A minibinder against methyltransferase-like protein 13

The surface this binder covers on Trichinella methyltransferase-like protein 13 is a largely hydrophobic patch, made of an exposed strand and the helices on either side of it. The structures and outcomes described here are all computed, with each design judged at its predicted interface, and none has been measured.

The target sequence, possibly a single domain of the protein, is: MYNSEFFEFDDHMYGEFRKFGSVLMKYLKRSDEISQIGCGSSCLADSLYDNGFKNIVSIDIVRSVIRKQIYRNRKRRPELTFSRGDATKLEYADQSFSAVLDKGTIDAIMSWKTEKCLDTANAMFAEVDRVLKTNGRYIILSLWPLCAAQIVHSVKLKQP

The 64-residue starting binder, our first parent sequence, is: MKRKMRITPIADTSDEELNKKVEEFFKELLESVKKNNIIPSELELDDSDIVIVIFIITLIPEEE

A model of the two together, with the target as the first chain:
Amino acid sequence: MYNSEFFEFDDHMYGEFRKFGSVLMKYLKRSDEISQIGCGSSCLADSLYDNGFKNIVSIDIVRSVIRKQIYRNRKRRPELTFSRGDATKLEYADQSFSAVLDKGTIDAIMSWKTEKCLDTANAMFAEVDRVLKTNGRYIILSLWPLCAAQIVHSVKLKQP
Amino acid sequence: MKRKMRITPIADTSDEELNKKVEEFFKELLESVKKNNIIPSELELDDSDIVIVIFIITLIPEEE
């Protein structure tokens, strides 16, 4: 059963697409193969689709959220795909995406402030690294300063 | 072929002072992690300083 409290960490806290979207779209190409990890109930895929980014596969671990995403987009945005998935164990081949989008997923993981959260965040970073093509981009929309230190640390630890 | 991550934080606000504050903070954070290999537990900003930051992390080939 999907809890609406999860979604308050979502679109309302991250502002409107018209504000952050121009920056986001500078770092995307319409030909990108895009993976959205932890899509929640967000309209990010909808908004990107309406701007010509049609190759987007989105996952979330919560099945009811995925059903809502499918229903909302079935007629107007049929190229979008949504499936249940775990971002720490992605079911994609190595180097299969040119972009991975994370809008609030790392924020949600780190909000529990436990040692397990650190392991989860690092596992997710490892999977994102694995599925990205060379010169691909992992793009994170995060609420400053919640996860800044962990994001930097996870990036640096993978680059000795 | 080895790859590394290049990270660029973007605080895209109309407030250039806040953007500069975020950029300088990010530089200090990178130096702290590099020098001490320690994640600061929390940085001192109040709730009025919460802003959306877009991290662009690019996987680039590692030159050897």

The binder's second strand, from Val53 to Pro61, pairs with the target's strand through backbone hydrogen bonds. Its helix lies against the target helix bearing Ala149 and Val152, and its first strand reaches target Asp129 with Arg3.

The first variant puts isoleucine in place of Leu29, a binder helix residue resting on target Ala149 and Val152. With this edit, the binder appears to match the parent sequence in predicted binding. Isoleucine touches the same residues, and as an equally large hydrocarbon it probably does the same job. Leucine stays.

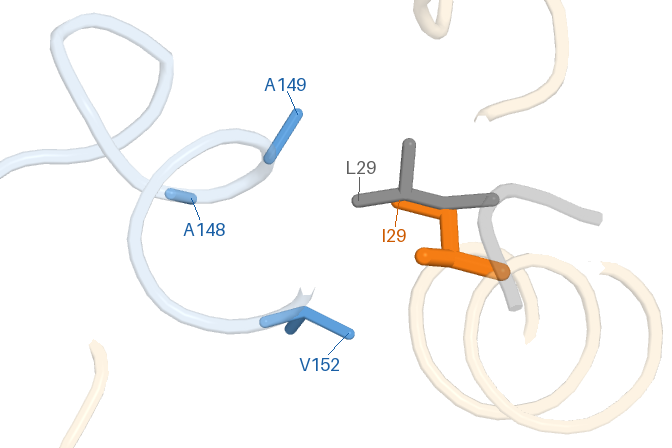
Isoleucine (orange) in place of binder Leu29 (gray), with target Ala148, Ala149 and Val152 in blue. Throughout, dashed lines are the polar contacts of just the one model drawn; the text goes by what most predictions agree on, which may be fewer bonds.

Next comes isoleucine in place of Asp12, which sits in a binder loop against target Val23. On this prediction, the edit would make binding stronger. The partner is still Val23, so the contacts alone don't explain the gain, though a hydrophobic side chain may suit that neighbor better than a charged one. Ile12 joins the parent sequence.

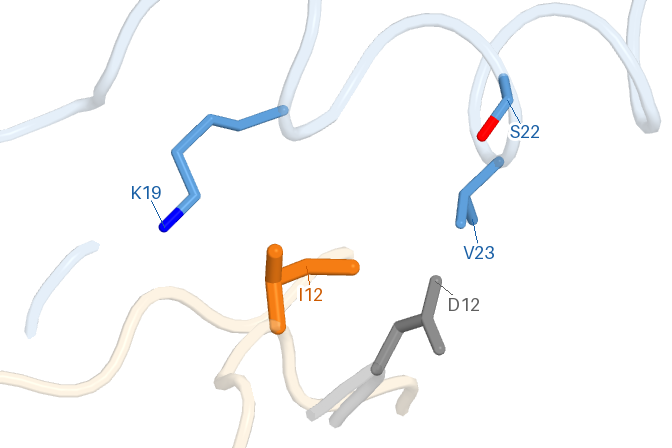
Isoleucine in place of binder Asp12, with target Lys19, Ser22 and Val23.

Histidine in place of Glu62 alters a loop residue near the binder's end that has no lasting contact with the target. Carrying it, the binder is essentially unchanged in predicted binding. Histidine finds no steady partner either, which is probably why losing the charge matters little. The edit is set aside.

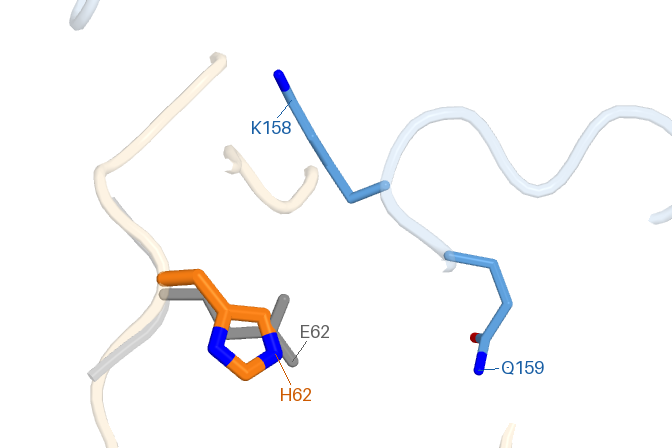
Histidine in place of binder Glu62, with target Lys158 and Gln159.

Tryptophan in place of Val53 edits the binder's pairing strand, where valine makes a backbone hydrogen bond with target Ser142 and leans on Pro145. With tryptophan there, the binder is predicted to fall far short of the parent sequence. The hydrogen bond survives but the Pro145 contact goes. Elsewhere, binder Ile12 shifts from target Val23 to Phe20, and binder Ile39 meets Gln150. The large ring likely has too little room here, and valine stays.

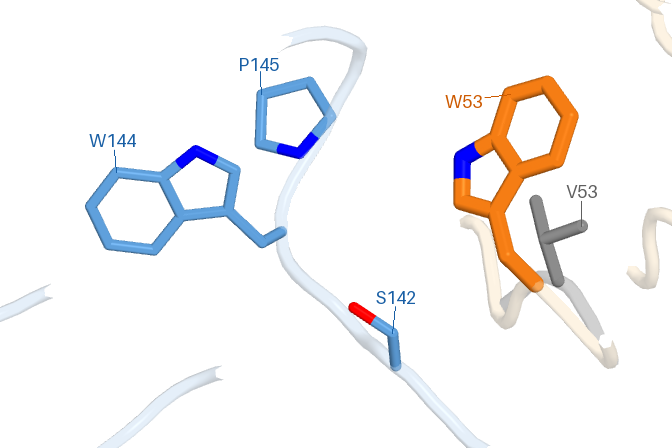
Tryptophan in place of binder Val53, with target Ser142, Trp144 and Pro145.

Further along that strand, threonine goes in place of Ile56, which nestles against target Tyr27, Arg137 and Ile139. The model suggests this would weaken binding. Threonine keeps Tyr27 and Ile139 but no longer reaches Arg137, while binder Ile12 picks up target Phe20. A shorter, more polar side chain presumably covers this greasy spot less well, so isoleucine is kept.

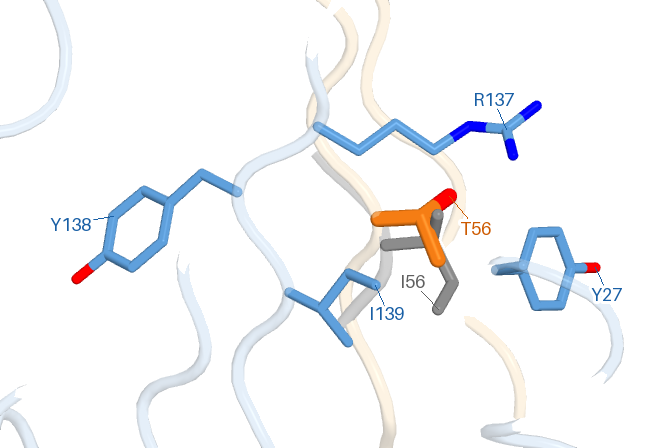
Threonine in place of binder Ile56, with target Tyr27, Arg137, Tyr138 and Ile139.

Leucine in place of Ile54 reshapes a strand side chain that touches target Val23 and Leu141. The resulting binder is expected to bind about as well as the parent sequence. Leucine holds Leu141 and trades Val23 for Leu24, and binder Ile12 again meets target Phe20. One hydrophobic contact seems to stand in for another, and the edit is not adopted.

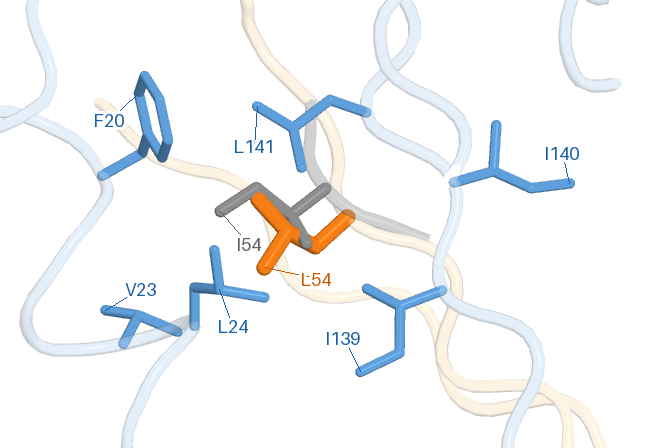
Leucine in place of binder Ile54, with target Phe20, Val23, Leu24 and Ile139 to Leu141.

At the binder's very beginning, threonine goes in place of Met1, which has no consistent partner on the target. In the prediction, the two sequences bind about equally. Threonine forms no regular contact either, so this tip probably contributes little. Methionine remains.

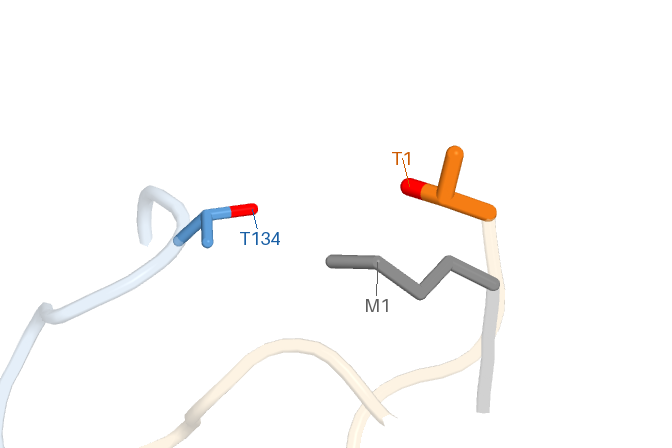
Threonine in place of binder Met1, with target Thr134.

Next door, arginine in place of Lys2 changes a binder loop residue that only grazes target Pro160. This edit would make no real difference to computed binding. Arginine brushes the same proline and carries the same charge, so the target likely sees little change. The parent sequence keeps lysine.

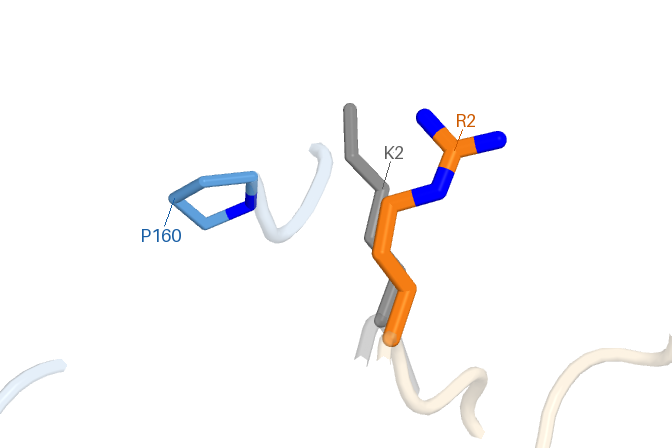
Arginine in place of binder Lys2, with target Pro160.

Threonine in place of Val53 returns to the binder residue that bonds with target Ser142 and touches Pro145. Carrying threonine, the binder is level with the parent sequence in modelled binding. The backbone bond holds, the Pro145 contact lapses, and binder Ile12 gains target Phe20. Threonine has nearly valine's size and shape, which suggests that fit matters more here than hydrophobicity. Valine is retained.

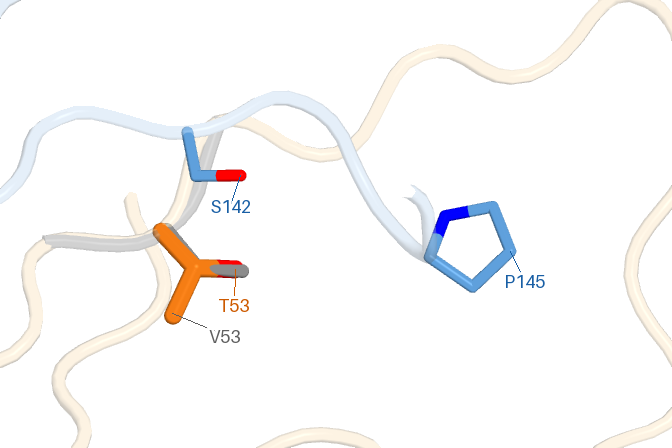
Threonine in place of binder Val53, with target Ser142 and Pro145.

Alanine in place of Phe55 removes a ring from the middle of the pairing strand. Phenylalanine bonds through its backbone to target Ile140 and lies against Ile140, Ser142, Pro145 and Ala148. With alanine, the binder appears to underperform the parent sequence in the prediction. The backbone bond persists, but the packing shrinks to a new touch on Ile151. Binder Met5 meets target Ser154, and binder Arg3 bonds to the backbone of Lys158, bringing like charges close. The ring probably fills a space between the target's strand and helix that a methyl group cannot, and it stays.

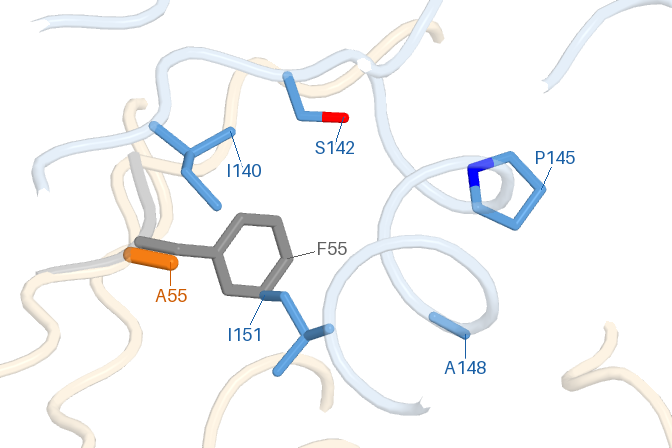
Alanine in place of binder Phe55, with target Ile140, Ser142, Pro145, Ala148 and Ile151.

Valine in place of Ile54 trims the binder side chain lying on target Val23 and Leu141. By this calculation, binding would be much the same. Valine keeps Val23 and gives up Leu141, while binder Ile12 adds target Phe20. The site apparently tolerates a slightly smaller hydrocarbon, but the parent sequence is left as it is.

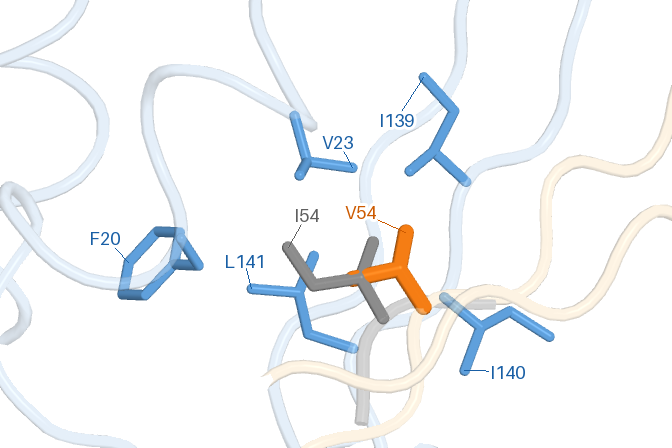
Valine in place of binder Ile54, with target Phe20, Val23 and Ile139 to Leu141.

Back on the binder's helix, tyrosine goes in place of Leu29, which in the current parent sequence touches target Ala149. Carrying tyrosine, the binder is improved in predicted binding. The ring keeps Ala149 and extends to Gln150 and His153. Binder Leu30 also settles against Ala149 and His153, and binder Met5 against Lys156. A long aromatic side chain with a polar tip plausibly suits these more polar neighbors, which neither leucine nor isoleucine reaches. Tyr29 is carried forward alongside Ile12.

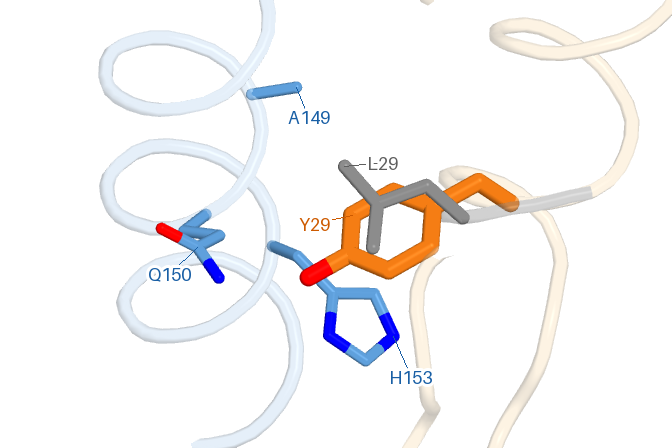
Tyrosine in place of binder Leu29, with target Ala149, Gln150 and His153.

Leucine in place of Phe55 exchanges a ring for a branched chain. In the new parent sequence, the phenylalanine rests on target Pro145 and Ala149 and bonds to the backbone of Ile140. With leucine, the binder is expected to bind less well. Only the backbone bond remains, and the binder's helix suffers too: Phe26 loses target Ala149, and Tyr29 loses Gln150 and His153. Hydrophobicity alone seems insufficient, and the ring, which is kept, may also help seat that helix.

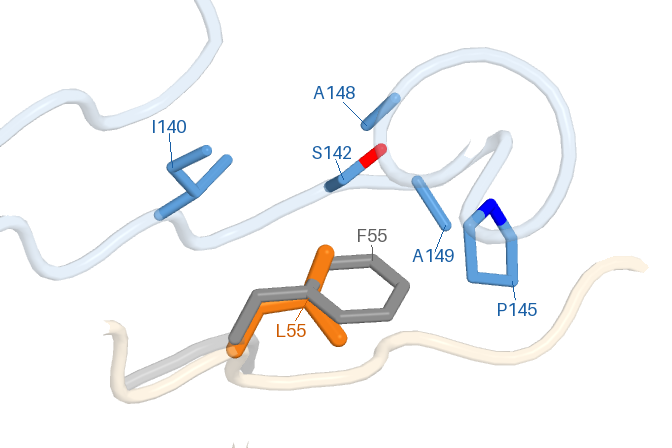
Leucine in place of binder Phe55, with target Ile140, Ser142, Pro145, Ala148 and Ala149.

Isoleucine in place of Val53 adds a carbon to the binder residue beside target Ser142 and Pro145. On this prediction, the edit would make binding weaker. Both local contacts remain, but binder Ile39 parts from target Leu146 and Gln150, and binder Met5 from Lys156. Even a little extra bulk here may nudge other parts of the binder away. Valine stays.

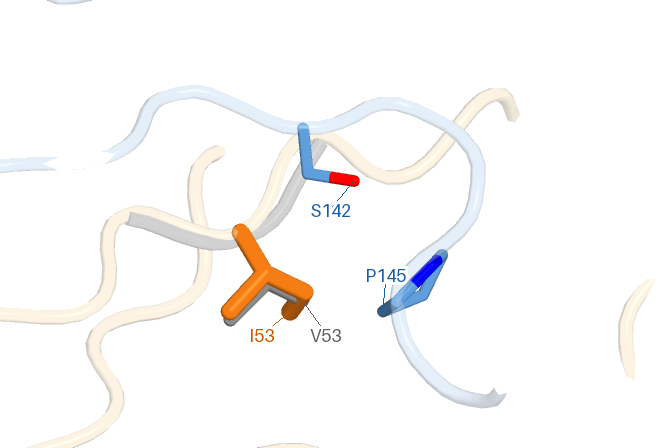
Isoleucine in place of binder Val53, with target Ser142 and Pro145.

Tryptophan in place of Ile54 brings an aromatic side chain to the binder position facing target Val23 and Leu141. Carrying it, the binder is severely impaired in modelled binding. Yet tryptophan keeps both partners and adds Phe20, Leu24, Ile139 and Ile140, while binder Ile52 gains Leu141. Touching more is not the same as fitting better: the ring probably crowds a site that accommodates valine, leucine or isoleucine. The edit is dropped.

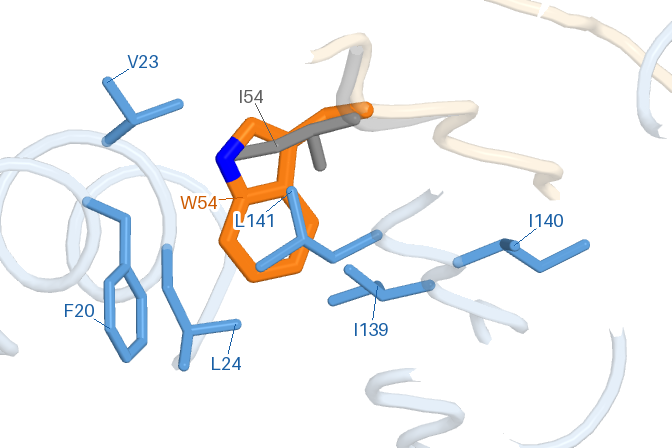
Tryptophan in place of binder Ile54, with target Phe20, Val23, Leu24 and Ile139 to Leu141.

Tryptophan in place of Val53, next to target Ser142 and Pro145, is now tried with Tyr29 present. The binder appears to trail the parent sequence by a wide margin in predicted binding. This time both local contacts survive and binder Phe55 gains target Ile140, but Phe25 loses target Leu146, Phe26 loses Pro145, and Met5 loses Lys156. The bulk likely displaces the binder's helix, and the edit is again discarded.

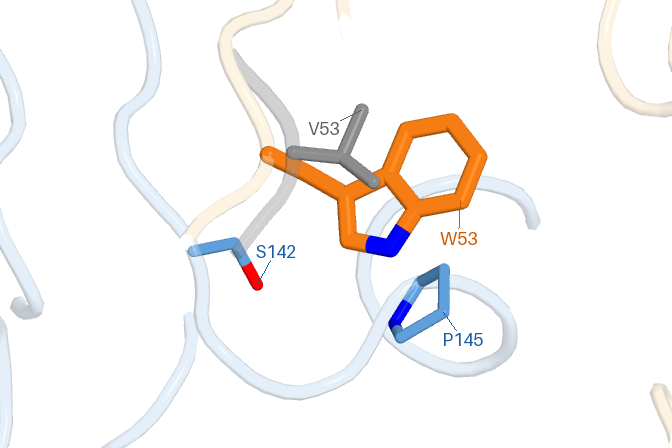
Tryptophan in place of binder Val53 in the Tyr29 parent sequence, with target Ser142 and Pro145.

The best design overall carries isoleucine in place of Asp12 and tyrosine in place of Leu29. It is predicted to bind far better than the starting binder, and its interface is modelled with confidence.

Its sequence is: MKRKMRITPIAITSDEELNKKVEEFFKEYLESVKKNNIIPSELELDDSDIVIVIFIITLIPEEE

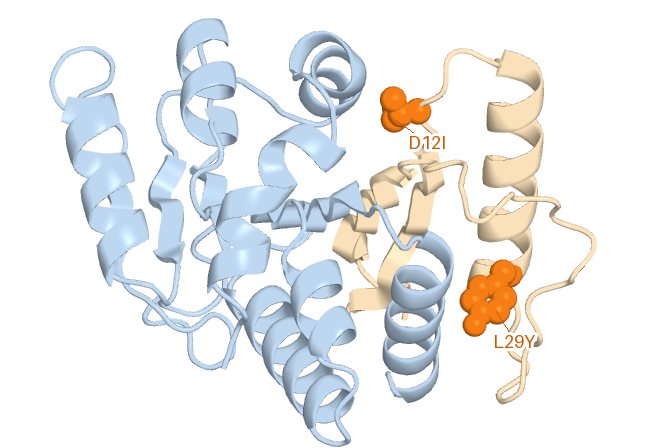
The final complex, with the target in pale blue, the binder in pale orange and the side chains that differ from the start as orange spheres.

For this target, the predictions favor a binder strand that pairs with the target's backbone from Asn135 to Ser142, with side chains sized to each site. They favor valine or the similarly shaped threonine at binder position 53, a modest aliphatic residue at 54, phenylalanine at 55, and isoleucine over threonine at 56. On the binder's helix they favor tyrosine at 29, spanning target Ala149, Gln150 and His153, and in the loop isoleucine over aspartate at 12, although Ile12 has no steady target contact in the final model. Binder Arg3, Phe26, Leu30, Ile57 and Leu59 also sit in the interface but are untested, while the edits at 1, 2 and 62 make little difference. The changes to avoid, on these predictions, are anything bulkier than valine at 53, tryptophan at 54, and smaller side chains at 55 or 56.